The surface this antibody covers is a stretch of beta strands and adjoining loops on a DUF2283 domain-containing protein from Nitrospirota. It offers several acidic side chains and a nonpolar patch of tryptophan and proline.

The target sequence is: MEKITITYDRVGNTLDVWFSTPRPCINEEIGGGTIIKKDDNGEIIDFEKLNYLKEENPESILNVHSIPLEIAVM

We start from this Fv: VH: EVQLQQSGVELVRAGSSVKMSCKASGYDIASYYTNWVKQRPGQGLEWIGYNNPKHGKITYNEKFKGKTTLTVDKSSNTAYMQLRSLTSEDSAVYFCARNLSRSGNPESQYWGQGTTLTVSS VL: DIQMTQIPSSLSASLGDRVSISCRASQDIINLLNWYQQKPDGTIKLLIYFASYLRSGVPSRFSGSGSGTDYSLTISNLEQEDIATYFCQQYLLSPLTFGGGTKLEIK

Here is the predicted structure of the unmutated complex.
Amino acid sequence: MEKITITYDRVGNTLDVWFSTPRPCINEEIGGGTIIKKDDNGEIIDFEKLNYLKEENPESILNVHSIPLEIAVM
Amino acid sequence: EVQLQQSGVELVRAGSSVKMSCKASGYDIASYYTNWVKQRPGQGLEWIGYNNPKHGKITYNEKFKGKTTLTVDKSSNTAYMQLRSLTSEDSAVYFCARNLSRSGNPESQYWGQGTTLTVSS
Amino acid sequence: DIQMTQIPSSLSASLGDRVSISCRASQDIINLLNWYQQKPDGTIKLLIYFASYLRSGVPSRFSGSGSGTDYSLTISNLEQEDIATYFCQQYLLSPLTFGGGTKLEIK
Repeated sequence: MEKITITYDRVGNTLDVWFSTPRPCINEEIGGGTIIKKDDNGEIIDFEKLNYLKEENPESILNVHSIPLEIAVM
Repeated sequence: EVQLQQSGVELVRAGSSVKMSCKASGYDIASYYTNWVKQRPGQGLEWIGYNNPKHGKITYNEKFKGKTTLTVDKSSNTAYMQLRSLTSEDSAVYFCARNLSRSGNPESQYWGQGTTLTVSS
Repeated sequence: DIQMTQIPSSLSASLGDRVSISCRASQDIINLLNWYQQKPDGTIKLLIYFASYLRSGVPSRFSGSGSGTDYSLTISNLEQEDIATYFCQQYLLSPLTFGGGTKLEIK
């Protein structure tokens, strides 16, 4: 089982969830600043959310040092 | 064919401002990330920032915040970078490029030819 | 910021040689790495993306490898047209950052 990697670009205010190793993909924009990246087989490689934090002040975003995360196994 | 045509050589006085252009052909510039990169003689490349009007997205390298303003004119299909309060440290070649960040598709990356800026005392 | 360290800074080799250029990131960049060629006239083009995938139209004598923090560009069977400066670039996080460059000369 491949590791899920979550990356937040503070300068760009962009969150990515990588479901597998980054590789050539087709970007599908599905609205709301959401991009799904799929490989040749239709497998989702990355879920990307643009403008993830809804802060109007860029200085507030630059002070973010962590993003809270909760993972539940049911 | 996708092309990025940059404005020509700029010779300007210290303390003034300059506005460089990057005209796109073969695509709608307002729908893609246009990045700007600085290269001083004999030195590496520095990313300045990018602009994508479709997503309302303008992002600056903190080092260049306050120094630069990135804009896009949709009617002329041209991206612009303005540098203010010029010093000799701003003398460099400046490139525009499409899709340098992870939000863009690398297969659709293209570079302009560069604009040489010389700042004189 | 993610620092990119590129070695060597310059390289001299003969036609037909195989050379390798190293690029190290200050943190895991999960293969989000480009390789660029800058010709002597200043023009820049993308060679390799996602660390190991060849851009359409780039000769197959160019290859990329690596993972995590350590990456390399290999040029097999050097040709005269390969005289250039080569840069790596990470695109995991902003600010986007480049290696310091490797100037390749053919002796």

Every gain, loss or tie we meet is a computational estimate, as is every structure; nothing is measured. H: and L: mark the antibody's heavy and light chains, each numbered sequentially, and target residues have no prefix.

Our first design pairs H:Ser103Gly with L:Phe50Leu. The serine hydrogen-bonds to Glu48, and the phenylalanine lies against Pro22, Arg23 and Pro24. Predicted binding is about the same, so we keep the start. Leucine covers the same loop, while glycine loses the Glu48 bond, which may therefore be dispensable.

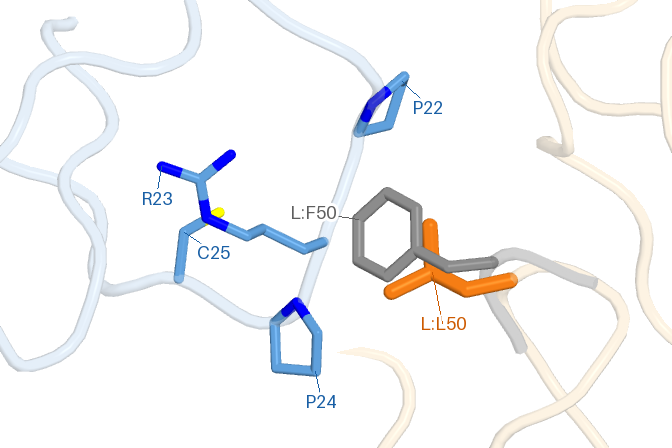
L:Phe50Leu beside Pro22, Arg23 and Pro24, with the old side chain gray, the new one orange and target residues blue. Here and below, any dashes link polar atoms that lie close in one sampled model; the text counts only contacts that most of the models share.

Next is L:Ser94Thr, in CDR-L3, where serine hydrogen-bonds to Asp9 and touches Val11. The calculation disfavors it. Threonine keeps those contacts and adds a bond to the Gly12 backbone, so the contacts don't explain the loss.

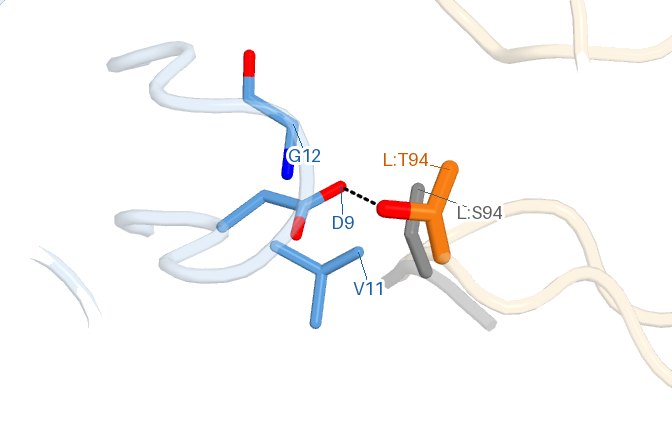
L:Ser94Thr with Asp9, Val11 and Gly12.

In CDR-H3 we have H:Arg102Lys. Arginine forms a salt bridge with Asp16 and hydrogen bonds with Thr7, the Thr14 backbone and, through its own backbone, Lys37. This is a better predicted binder and becomes the running best. Lysine gives up the threonine bonds, keeps Asp16 and Lys37, and adds a salt bridge to Asp9. Its compact charged tip may fit better among these acids.

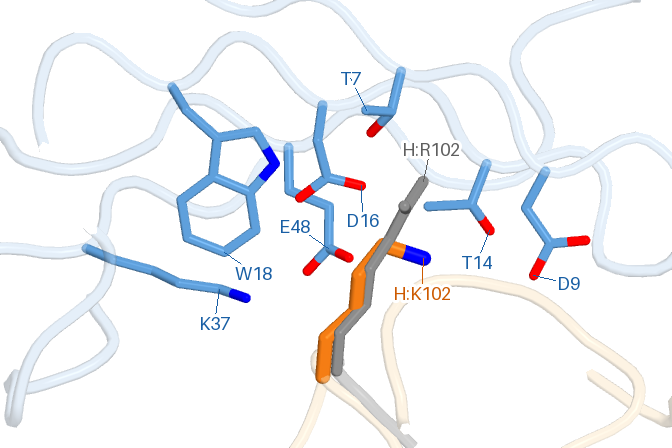
H:Arg102Lys among Asp9, Asp16, Lys37 and Glu48.

Carrying that lysine forward, consider L:Leu32Phe, where leucine rests on Trp18 and Pro22. Predicted binding is weaker. The ring reaches both, but L:Ile30 loses them and L:Tyr53 loses Arg23, suggesting that the extra bulk displaces its neighbors.

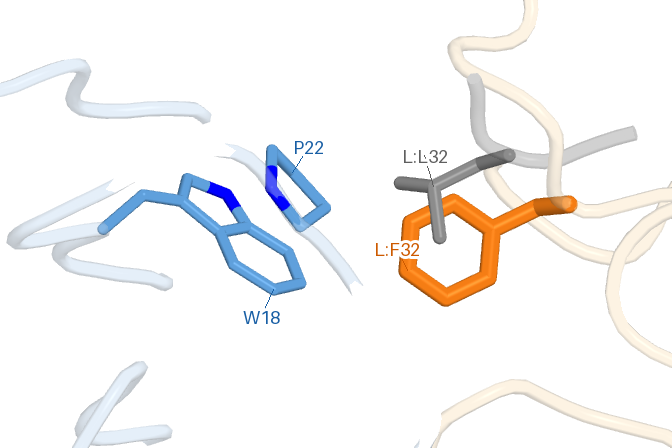
L:Leu32Phe against Trp18 and Pro22.

Now take H:Ser103Phe with L:Tyr53Phe. The serine bonds to Glu48 and, through its backbone, Asn27; the tyrosine lies on Arg23 and Pro24. Together they are predicted to weaken binding. H:Phe103 trades the Glu48 bond for packing against Thr14, Glu48 and Leu50, while L:Phe53 keeps the tyrosine's contacts. Covering an acid with a nonpolar ring may be costly, though either swap could be responsible.

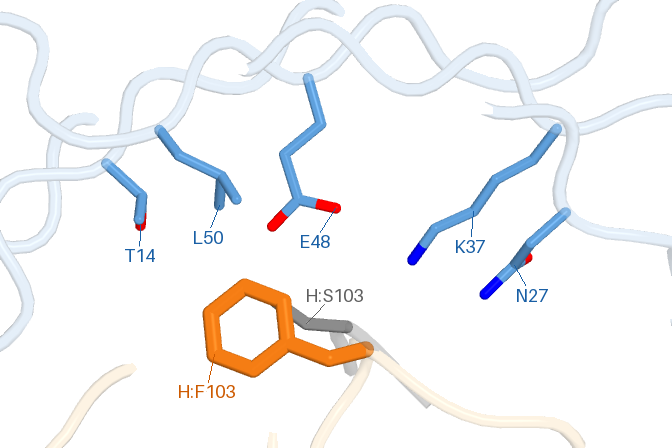
H:Ser103Phe near Thr14, Asn27, Glu48 and Leu50.

L:Leu92Thr replaces a leucine that leans on Thr7. The swap is predicted to be tolerated, and the running best stands. Threonine makes no lasting contact and L:Ile30 slips off Pro22, so the Thr7 contact seems to matter little.

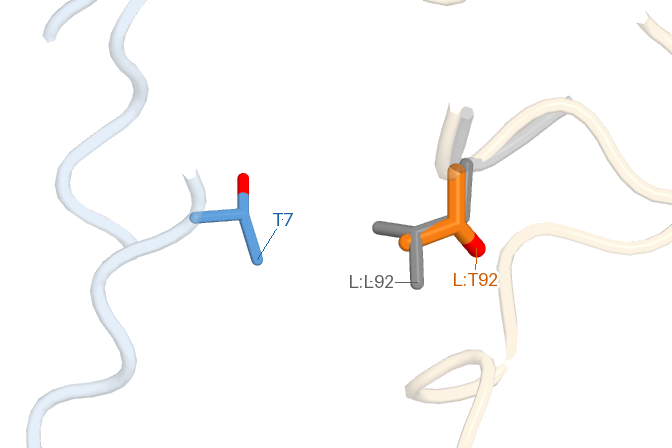
L:Leu92Thr beside Thr7.

What about H:Thr59Trp with L:Phe50Tyr? The threonine touches Val11, and the phenylalanine covers the loop from Pro22 to Pro24. We get a poorer predicted binder. Tryptophan adds Gly12, tyrosine keeps the loop, and hydrogen bonds appear elsewhere, so the contacts offer no explanation and single out neither swap.

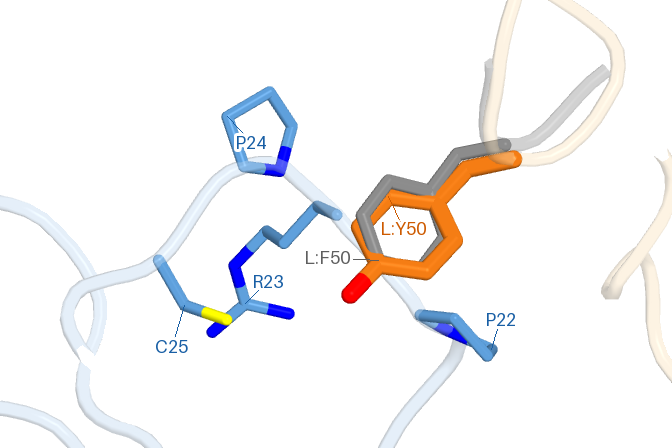
L:Phe50Tyr against Pro22, Arg23 and Pro24.

L:Phe50Arg changes that same loop-covering ring on its own. It is predicted to be damaging. Arginine touches Pro22 and bonds to the Arg23 backbone, but packing against Arg23 and Pro24 is gone. New polar contacts, here and on the heavy chain, apparently cannot replace a nonpolar face against proline.

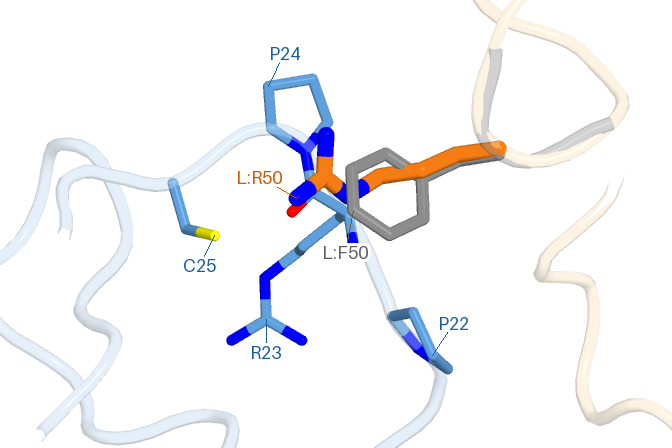
L:Phe50Arg with Pro22, Arg23 and Pro24.

Back at the leucine touching Thr7, we have L:Leu92Ile. Predicted binding hardly moves, and the swap is not kept. Isoleucine also touches Thr7, and like threonine it suggests a permissive position.

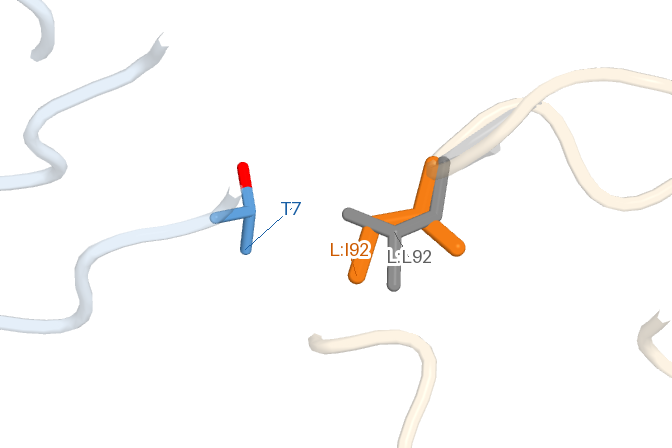
L:Leu92Ile next to Thr7.

L:Leu32Trp revisits the CDR-L1 leucine on Trp18 and Pro22. Predicted binding is far weaker. Tryptophan meets both, while L:Ile30 loses Trp18. The penalty grows from phenylalanine to tryptophan, which points to limited room.

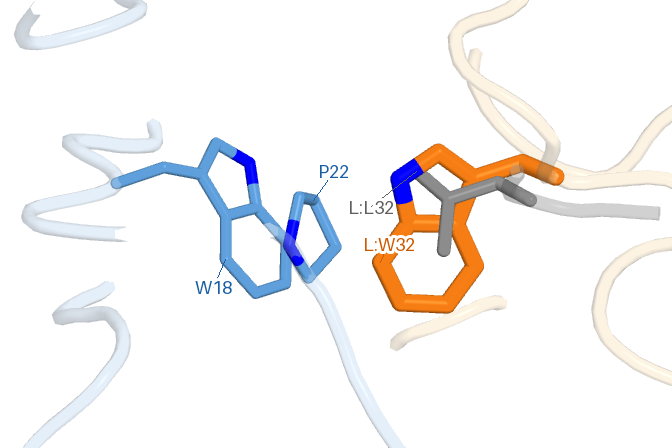
L:Leu32Trp against Trp18 and Pro22.

The next design combines L:Tyr49His and L:Tyr53Arg. Both tyrosines contact Pro24, and L:Tyr53 also meets Arg23. The calculation strongly disfavors the pair. It finds no reliable bound arrangement, so we cannot read new contacts. Losing both tyrosines may undo the packing on this loop, and Arg23 might repel the new arginine.

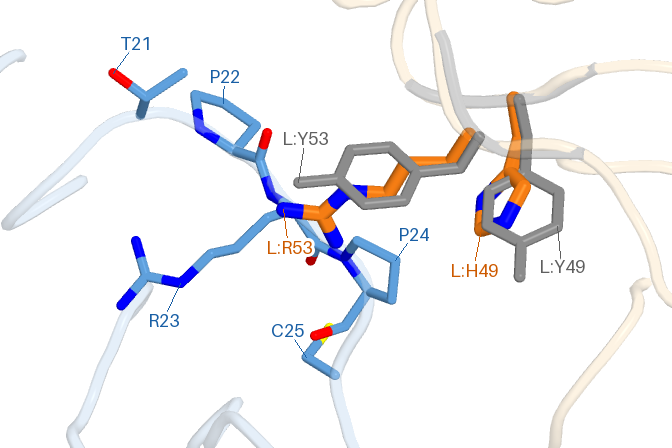
L:Tyr49His and L:Tyr53Arg, laid onto the earlier design's pose, near Pro22, Arg23 and Pro24.

L:Tyr53Gln changes only the tyrosine spanning Arg23 and Pro24. This is a poorer predicted binder. Glutamine holds just Pro24, and L:Tyr49 loses that proline, so the ring probably supports its neighbor's packing as well as its own.

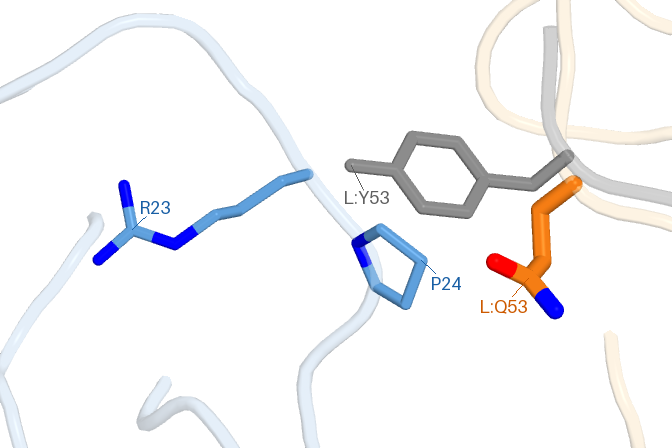
L:Tyr53Gln beside Arg23 and Pro24.

Now H:Lys57His comes with L:Ser94Thr. The lysine, in CDR-H2, hydrogen-bonds to Asn51 and the Gly12 backbone; the serine contacts Asp9 and Val11. The pair is predicted to strengthen binding, and both swaps join the running best. Histidine keeps the Gly12 bond and rests against Asn51, while threonine again adds its own bond to Gly12. Nearby, H:Thr59 reaches Gly12, the H:Gly56 backbone bonds to Asn51, and H:His55 bonds to Glu29. The two chains may close more snugly around the Gly12 loop. Since threonine alone is disfavored in the starting design, it is tempting to credit histidine, but no design isolates it.

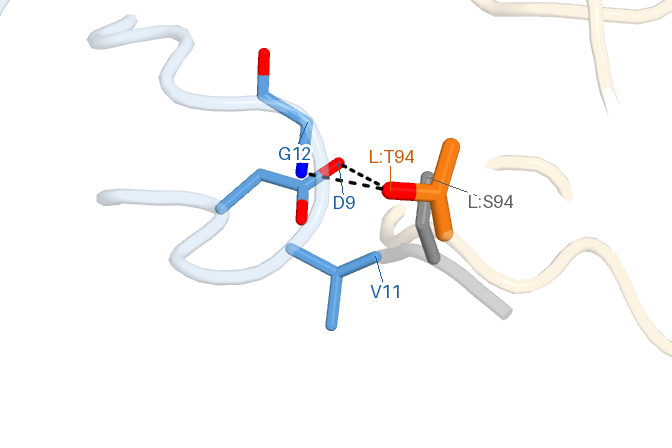
L:Ser94Thr beside Asp9, Val11 and Gly12.

On this background we take L:Leu92Ser with L:Pro95Arg. The leucine now only grazes Thr7 and Asp9, and the proline sits against Val11. Predicted binding weakens. Serine has no stable partner and arginine just brushes Val11. CDR-H3 gains contacts with Asn27, but H:Gly56 loses Asn51 and H:Thr59 loses Gly12. Given the earlier tolerance at L:Leu92, losing the loop-stiffening proline is the likelier cause, though unproven.

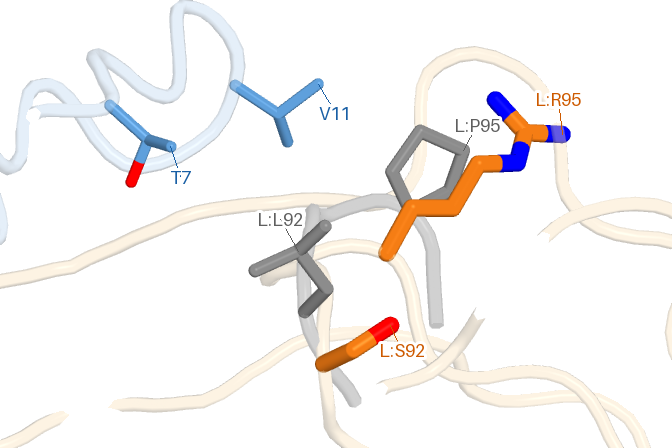
L:Leu92Ser and L:Pro95Arg with Thr7 and Val11.

H:Lys102Arg restores the original arginine, together with L:Leu93Ile. The lysine now bridges Asp16 and Glu48 and bonds to Thr14 and Lys37; the leucine touches Asp9. The calculation disfavors this design. Arginine keeps both salt bridges and gains Trp18 but loses Thr14, while isoleucine still touches Asp9. That fits the earlier preference for lysine, although isoleucine may contribute.

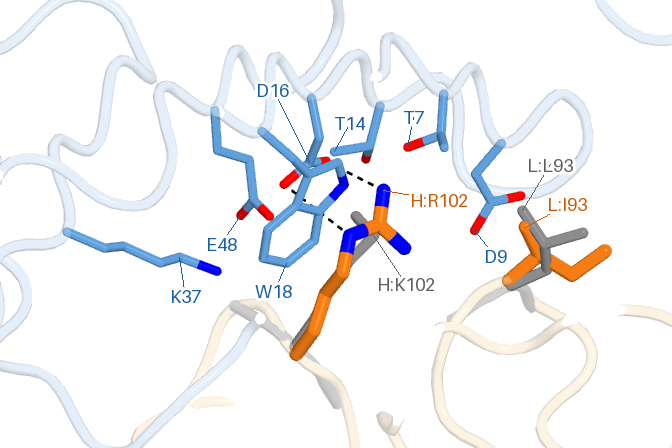
H:Lys102Arg and L:Leu93Ile among Asp9, Thr14, Asp16, Trp18 and Glu48.

H:Ala30Thr alters a CDR-H1 alanine with no persistent target contact. Predicted binding is essentially unchanged, and the running best stays. Threonine finds no partner either, presumably because it lies too far away.

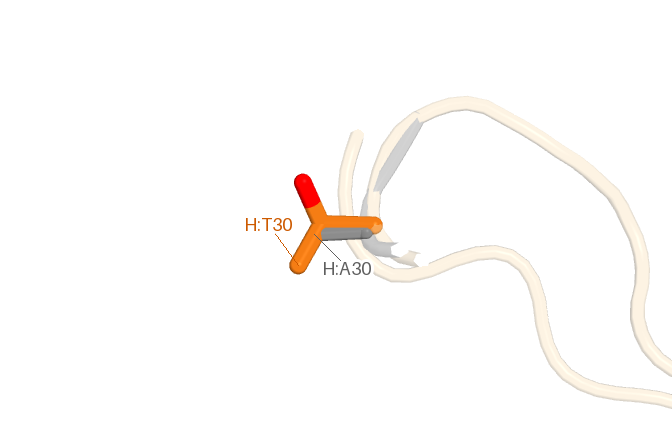
H:Ala30Thr, with no target residue close enough to draw.

The best design overall carries H:Lys57His, H:Arg102Lys and L:Ser94Thr. It is a far better predicted binder than the start, with an interface modelled at moderate confidence.

Its sequence is: VH: EVQLQQSGVELVRAGSSVKMSCKASGYDIASYYTNWVKQRPGQGLEWIGYNNPKHGHITYNEKFKGKTTLTVDKSSNTAYMQLRSLTSEDSAVYFCARNLSKSGNPESQYWGQGTTLTVSS VL: DIQMTQIPSSLSASLGDRVSISCRASQDIINLLNWYQQKPDGTIKLLIYFASYLRSGVPSRFSGSGSGTDYSLTISNLEQEDIATYFCQQYLLTPLTFGGGTKLEIK

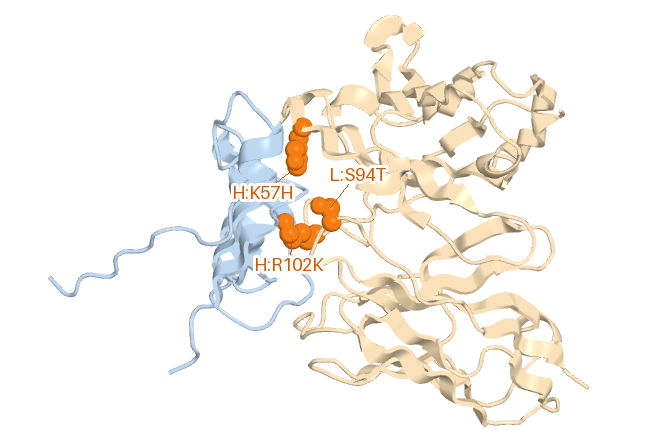
The whole final complex, with the target pale blue, the binder pale orange and side chains that differ from the start as orange spheres.

So what does this target want? Among the acids Asp16 and Glu48, the predictions favor the positive charge of H:Lys102, in preference to arginine. Around Asp9, Val11, Gly12 and Asn51, they favor H:His57 and L:Thr94 as a pair, combining hydrogen bonds with packing, and probably the retention of H:Thr59 and L:Pro95.

On Trp18 and the proline loop, they favor nonpolar side chains of fitting size: aliphatic L:Leu32 beside L:Ile30, L:Phe50 or perhaps leucine there, and the rings of L:Tyr49 and L:Tyr53. L:Leu92 and H:Ala30 appear to allow some variation. The predictions argue against large aromatics in place of L:Leu32, against charged or flexible polar replacements for the rings on the proline loop and, less certainly, against a nonpolar ring over Glu48.